# Changes to a minibinder against a helix-turn-helix DNA binding domain protein

The target is a helix-turn-helix DNA binding domain protein from unclassified Caudoviricetes.

Target sequence, possibly a single domain: MKSTGETISQTVENLLAIRVSEDRESLAGSTVRKVYTKKLSELADHLGVSDAYLPRKIKAGSWDAKEIDQLADFFEMWPGDFVPGPGDEKME

Starting binder sequence: SLNERIIREFLEELRKIAEGDGDAEQSLNMFIFLLKQLFRNVDLTPEEREEAKREAREYWEILERRARRDGVDPRFIDEKKREFEEAIA

Modelled complex:
Amino acid sequence: MKSTGETISQTVENLLAIRVSEDRESLAGSTVRKVYTKKLSELADHLGVSDAYLPRKIKAGSWDAKEIDQLADFFEMWPGDFVPGPGDEKME
Amino acid sequence: SLNERIIREFLEELRKIAEGDGDAEQSLNMFIFLLKQLFRNVDLTPEEREEAKREAREYWEILERRARRDGVDPRFIDEKKREFEEAIA
């Protein structure tokens, strides 16, 4: 069974991967890994945590409400989009 | 839903890479990166998985033809083709 924190972490990784692809031309000559690392650093800066700490948060799925609000702001989404509710994906 | 939006965005990025005119070797690397994220890190229903395989293969064939036409090392292309097949399996 996947925890809420694991679901949030998967969403973060997926959204970061899309951001890497969207910016691929602006970082011409860089490897995919370098571009991904840069996007991770941008998110870490937004959350106010170190570049080394963010991968650990993602792996652990350790997200609190303030951090979920910060993720939503960074990705320009609603906080509810990160937290699976009881069938309310279609409720708006 | 968010999950459906994420799937669509991945597939759209794969399409843009395949139909684009960027460096073919870099395009192969980015395509495989996104493909692996989609098939390994997105919760796909069986129906969504089969549809994504069909679309991804369509785009892969476009990209593969472009890479061969552009003179990318066939060994590199074949390596990425193996990675493609493994990711969607």

All structures and outcomes described here are predicted by computation, and none has been measured in a laboratory.

## p.Leu34Ile

Leu34, in the binder's second helix, rests against target Ala17 and Ser21. With isoleucine in its place, the variant ranks worse than the start. Ile34 keeps those partners and binder Glu9 gains contact with target Ile18, so the contacts do not explain the setback.

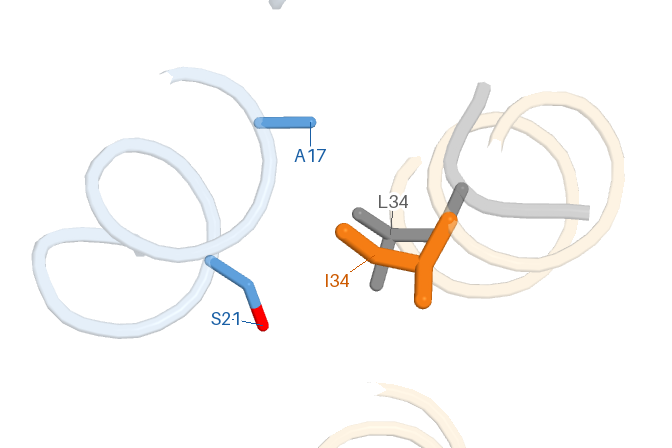
The p.Leu34Ile change, with the old side chain gray, the new one orange, and target Ala17 and Ser21 blue. Each close-up shows one of several predicted models, with close polar atoms joined by dashes; the text follows the consensus of the predictions, so the two can differ.

## p.Ile6Arg

In the binder's first helix, arginine replaces Ile6, which touches target Leu15. The change is computed to be strongly unfavorable. No reliable binding arrangement emerges, perhaps because a long, charged side chain suits this hydrophobic contact poorly.

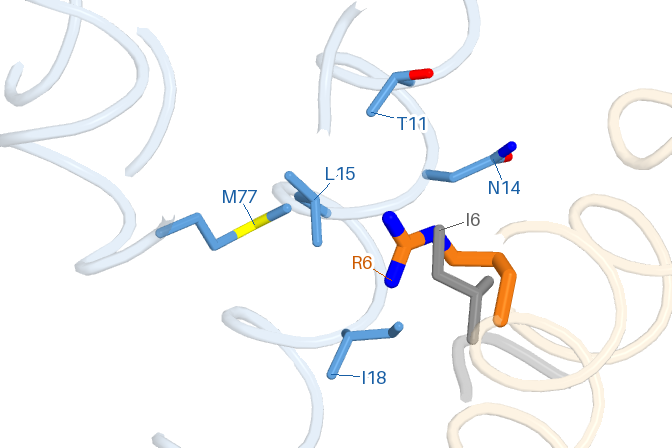
The p.Ile6Arg change near target Asn14, Leu15, Ile18 and Met77.

## p.Met30Leu and p.Asn41Gly

Binder Met30 lies against target Val20, Ser21, Arg24 and Val32. Farther along the second helix, Asn41 hydrogen-bonds to target Glu13, Asn14 and the Gln10 backbone. Substituting leucine and glycine, respectively, is predicted to destabilize the complex greatly. The binder cannot be placed with confidence, and this variant alone cannot apportion the blame.

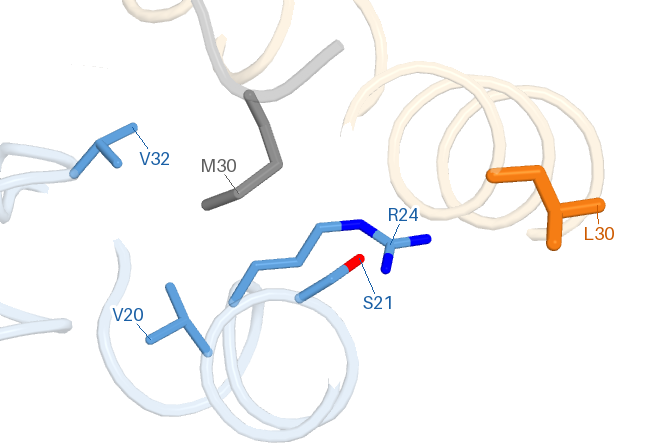
The p.Met30Leu change, laid onto the earlier design's pose, with target Val20, Ser21, Arg24 and Val32.

## p.Gln26Ile and p.Met30Tyr

Isoleucine replaces the binder's second-helix Gln26, which grazes target Gly29, while tyrosine takes Met30's place against target Val20, Ser21, Arg24 and Val32. This variant ranks far worse. Ile26 brushes target Ala28, and Tyr30 retains only Val20 and Val32. Among other shifts, binder Ile17 loses target Arg24. A rigid ring may fit poorly here, although its effect is not isolated.

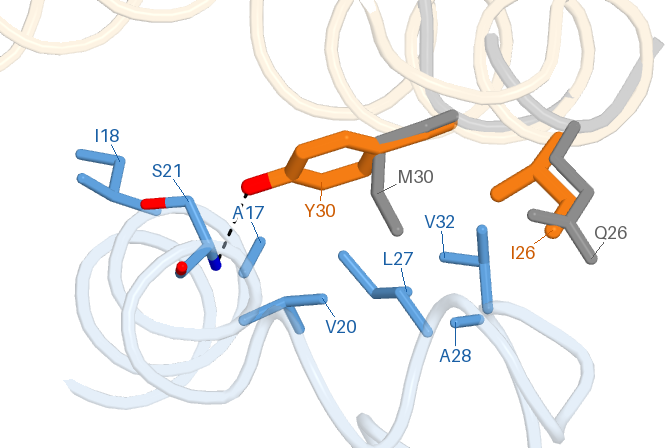
The p.Met30Tyr and p.Gln26Ile changes near target Val20, Ser21, Leu27, Ala28 and Val32.

## p.Asn41Gly

Glycine alone now replaces binder Asn41, removing the side chain that bonds to target Gln10, Glu13 and Asn14. The change is expected to hurt badly. The modelled placement becomes uncertain, suggesting that the starting design depends on those bonds. This change could by itself account for the earlier result with p.Met30Leu.

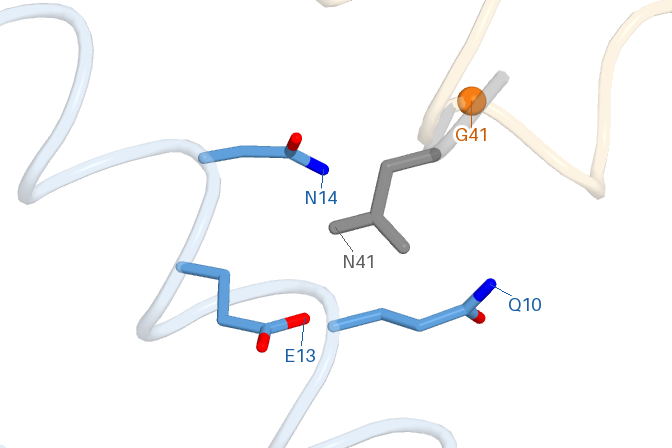
The p.Asn41Gly change, laid onto the earlier design's pose, with target Gln10, Glu13 and Asn14.

## p.Phe10Met

The binder's first helix presents Phe10 to target Asn14, Ala17 and Ile18. With methionine here, the variant ranks better and becomes the best design so far. Met10 keeps Asn14 and Ile18, while binder Ile6 gains target Asn14 and binder Leu34 loses target Ser21. A slimmer, flexible hydrophobic side chain may let the helices settle together more comfortably.

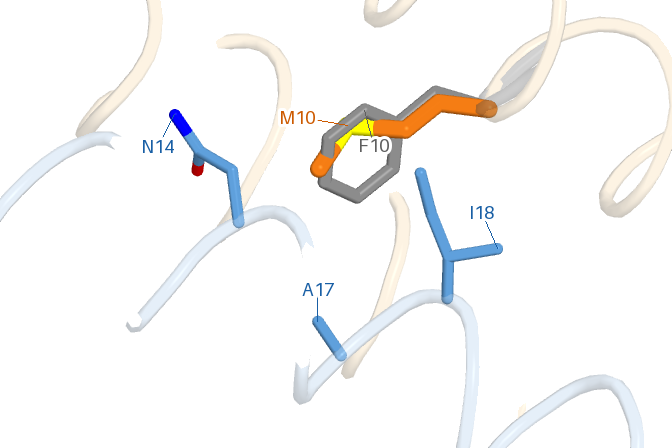
The p.Phe10Met change beside target Asn14, Ala17 and Ile18.

## p.Leu2Ile, p.Glu9Arg, p.Gly20Ser and p.Met30Leu

In the binder's first helix, Leu2 contacts target Met77 and Asp81, and Glu9 grazes target Ile18. Binder Gly20, in a loop, has no steady partner, while Met30 meets target Val20, Ser21, Arg24, Leu27 and Val32. Changing them to isoleucine, arginine, serine and leucine, respectively, is predicted to stabilize the complex, and all are carried forward.

Ile2 keeps Met77, Ser20 stays uninvolved, and Leu30 retains all but Val20. Arg9 lies against Ile18 and forms a salt bridge with target Glu22. Binder Arg5 also pairs with target Asp81, and binder Gln26 touches target Leu27 and bonds to its backbone. Better charge matching is a plausible reason, but no single change can be credited.

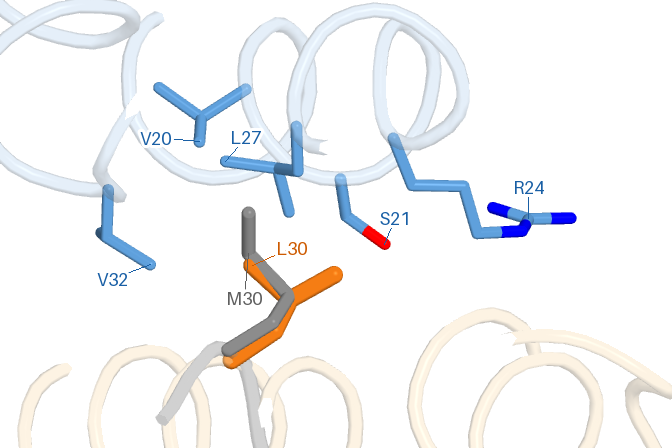
The p.Met30Leu change among target Val20, Ser21, Arg24, Leu27 and Val32.

## p.Arg40Tyr and p.Asn41Gly

Tyrosine replaces binder Arg40, which has no lasting target contact, and glycine replaces its neighbor Asn41, bonded to target Gln10, Glu13 and Asn14. The variant ranks about level with the best design so far and is not kept. Tyr40 finds no partner, but Gly41 preserves backbone hydrogen bonds to Gln10 and Asn14, which may now suffice.

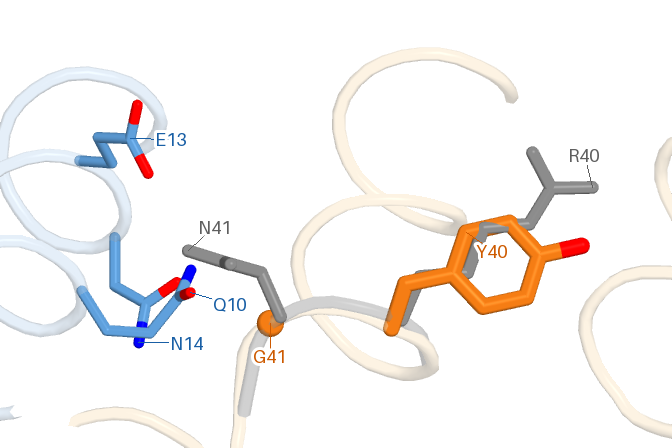
The p.Asn41Gly and p.Arg40Tyr changes with target Gln10, Glu13 and Asn14.

## p.Leu30Lys

Binder Leu30 nestles among target Ser21, Arg24, Leu27 and Val32. Lysine here is computed to be highly unfavorable. It keeps only Ser21, bonding to its backbone, while binder Phe33 loses target Tyr36. A positive charge is probably unwelcome between hydrophobic side chains and the target's Arg24.

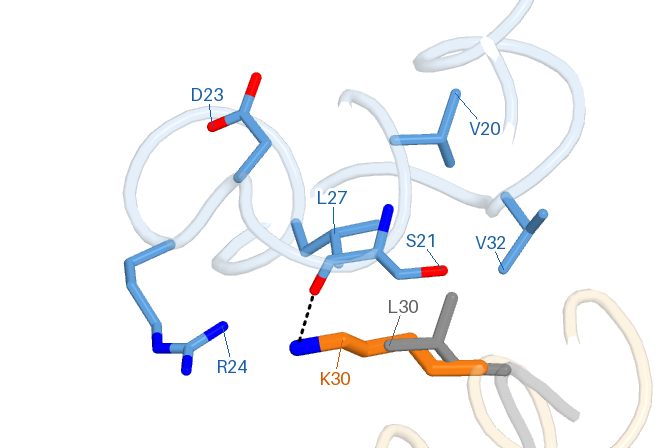
The p.Leu30Lys change near target Ser21, Arg24, Leu27 and Val32.

## p.Asn41Gly

Binder Asn41, with its bonds to target Gln10, Glu13 and Asn14, becomes glycine while Arg40 stays in place. The predicted effect is neutral, and the change is not adopted. The Glu13 bond disappears but the backbone bonds persist. A side chain that mattered greatly at the start thus appears dispensable, perhaps because other contacts now hold the binder in position.

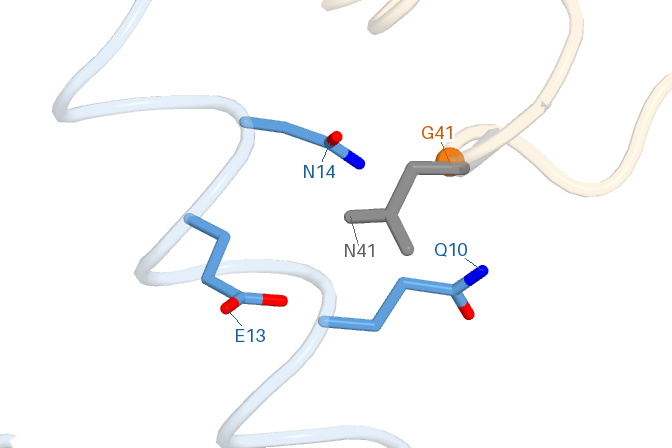
The p.Asn41Gly change beside target Gln10, Glu13 and Asn14.

## p.Glu61Arg

Arginine reverses the charge of Glu61, which sits in the binder's third helix without a steady target partner. The ranking hardly moves, so glutamate stays. Arg61 likewise makes no lasting contact and is probably too remote to matter.

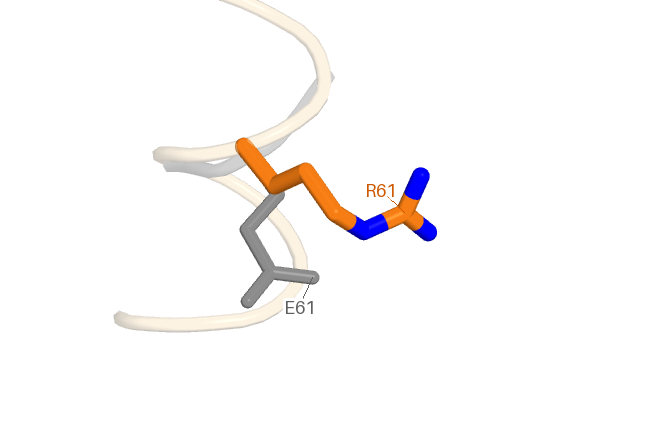
The p.Glu61Arg change, with no target residue close enough to draw.

## p.Leu34Ile

Binder Leu34, now resting only on target Ala17, again becomes isoleucine. This time the change is expected neither to help nor to hurt, and leucine stays. Ile34 reaches target Ala17 and Ser21, while binder Gln37 loses its bond to target Asn14. These shifts may offset each other; the cost of isoleucine seems to depend on its surroundings.

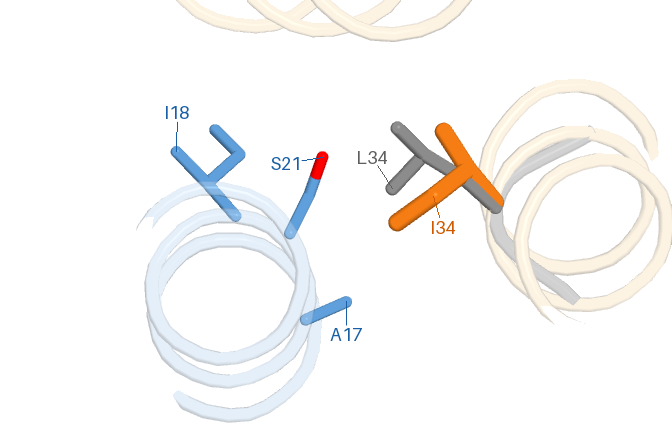
The p.Leu34Ile change with target Ala17, Ile18 and Ser21.

## p.Ile17Leu and p.Gln37Asn

Leucine replaces the binder's first-helix Ile17, which skims target Ser21 and Arg24. Asparagine replaces second-helix Gln37, which bonds to target Asn14 and touches Ala17. Together they rank worse. Leu17 remains peripheral, and Asn37 keeps Ala17 but loses the bond, as does the binder's Asn41 backbone with target Gln10. Asparagine may be too short at position 37, though either change could contribute.

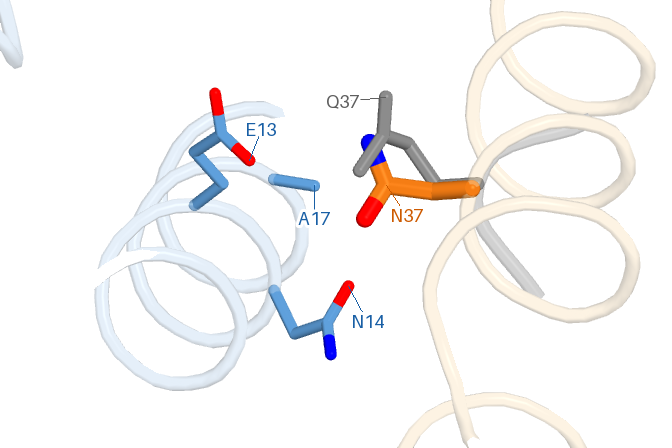
The p.Gln37Asn change near target Glu13, Asn14 and Ala17.

## p.Ile2Lys, p.Leu34Thr, p.Gln37Asn and p.Asn41Leu

Binder Ile2, against target Met77, becomes lysine, and binder Leu34, against target Ala17, becomes threonine. Asparagine and leucine replace binder Gln37 and Asn41, both bonded to target Asn14. The combination is predicted to destabilize the complex severely. Lys2 leaves Met77, and it, Thr34 and Leu41 make only glancing contacts. Asn37 keeps just Ala17, and binder Asp43 loses its salt bridge to the target's Lys2. The penalty probably reflects accumulated losses of packing and polar bonds.

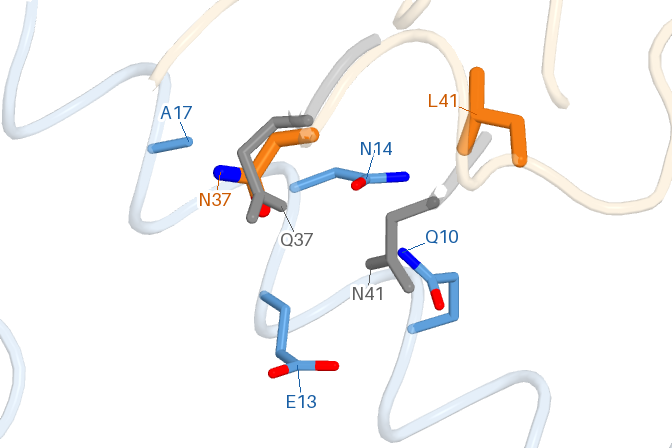
The p.Asn41Leu and p.Gln37Asn changes with target Gln10, Glu13, Asn14 and Ala17.

## p.Ile6Thr and p.Gln26Ile

Threonine replaces binder Ile6, which contacts target Asn14 and Leu15, and isoleucine replaces binder Gln26, which touches and bonds to target Leu27. The pair is computed to be unfavorable. Thr6 loses Leu15, while Ile26 stays against Leu27 but cannot supply the hydrogen bond. Binder Leu30 also loses target Val32. Any of these losses might matter.

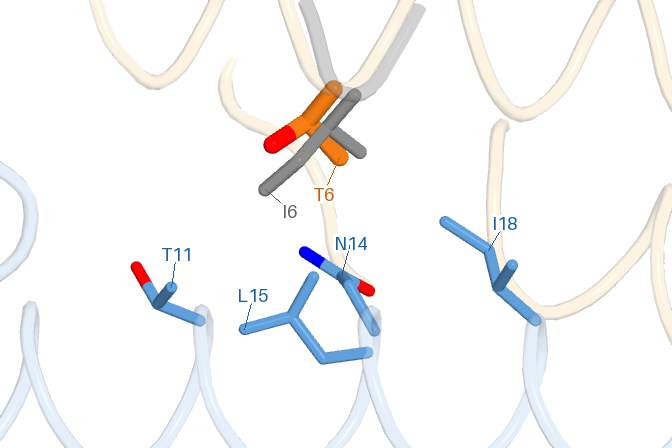
The p.Ile6Thr change near target Thr11, Asn14, Leu15 and Ile18.

## p.Glu13Arg and p.Gln26Leu

The binder's first-helix Glu13 bonds to target Ser21 and forms a salt bridge with Arg24, despite the target's nearby Glu22. It becomes arginine, while binder Gln26, the partner of target Leu27, becomes leucine. The variant ranks far worse. No dependable arrangement is found. Repulsion from Arg24 is a likely contributor, although Leu26 also gives up a hydrogen-bonding group.

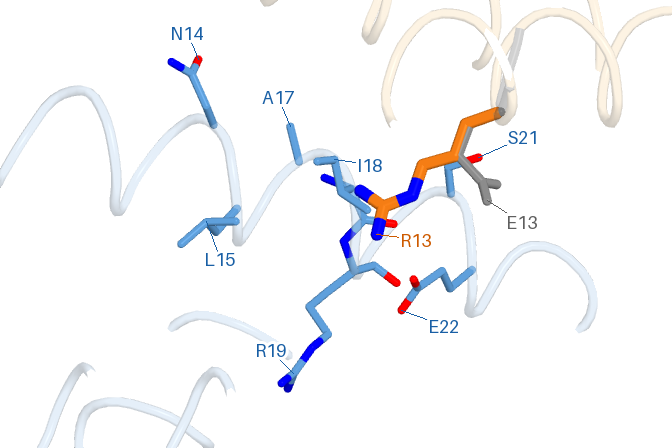
The p.Glu13Arg change, laid onto the earlier design's pose, near target Ala17, Ile18, Ser21 and Glu22.

## p.Asp23Ile and p.Asn41Gly

Isoleucine replaces Asp23, a binder loop residue without steady target contact, and glycine replaces binder Asn41, bonded to target Gln10, Glu13 and Asn14. The pair is expected to help, and both changes are carried forward. Gly41 keeps the backbone bonds, Ile23 finds no steady partner, and binder Gln26 loses its bond to target Leu27. Since glycine alone is neutral in this background, the gain seems to require Ile23, though the contacts do not reveal why.

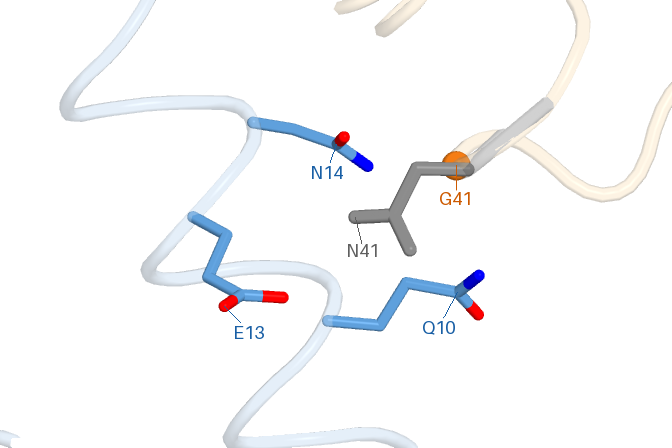
The p.Asn41Gly change facing target Gln10, Glu13 and Asn14.

## p.Gln37Met

Binder Gln37 now lies against target Glu13, Asn14 and Ala17 and hydrogen-bonds to Asn14. Methionine in its place is predicted to destabilize the complex. Met37 contacts target Glu13 and Tyr36 instead, and binder Gly41 loses its backbone bonds. As with asparagine, losing glutamine's bond to Asn14 may loosen this end of the helix.

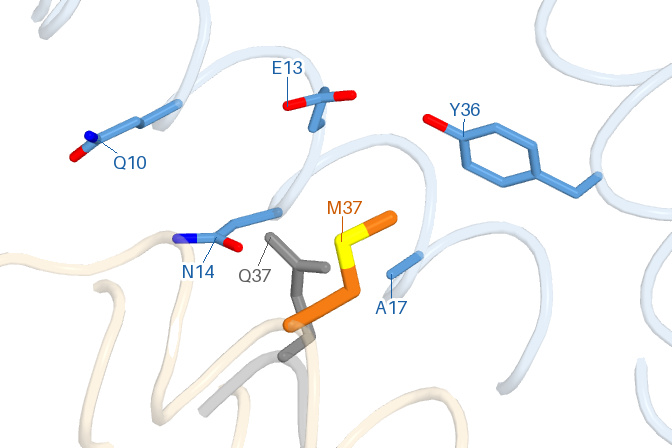
The p.Gln37Met change among target Gln10, Glu13, Asn14, Ala17 and Tyr36.

## The resulting design

The best design overall combines p.Leu2Ile, p.Glu9Arg, p.Phe10Met, p.Gly20Ser, p.Asp23Ile, p.Met30Leu and p.Asn41Gly. It ranks far better than the start, and its interface is predicted with confidence.

Final binder sequence: SINERIIRRMLEELRKIAESDGIAEQSLNLFIFLLKQLFRGVDLTPEEREEAKREAREYWEILERRARRDGVDPRFIDEKKREFEEAIA

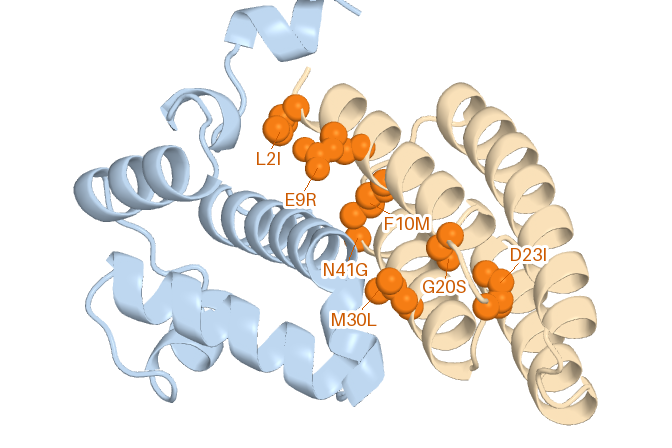
The whole final complex, with the target pale blue, the binder pale orange and side chains that differ from the start as orange spheres.

## What the predictions favor

The predictions favor hydrophobic side chains along the binder's first two helices. Ile2 meets target Met77, Ile6 meets target Leu15, and Met10, preferred to phenylalanine, meets target Ile18. Leu30 covers target Leu27 and Val32, while Phe33 and Leu34 gather around target Ala17.

Around this core, they favor complementary charges: binder Arg5, Arg9, Glu13 and Asp43 pair with target Asp81, Glu22, Arg24 and Lys2, respectively. Binder position 37 appears to need glutamine's reach and hydrogen bonding, and every variant replacing Gln26 ranks worse, though always with another change. Position 41 can bond through its backbone alone in the later designs.

The predictions argue against positive charge at binder positions 6 and 30, and against removing the Asn41 side chain from the starting design. Less conclusively, because they come from combined changes, they also discourage tyrosine at 30, arginine at 13, and polar replacements at 2, 6 and 34.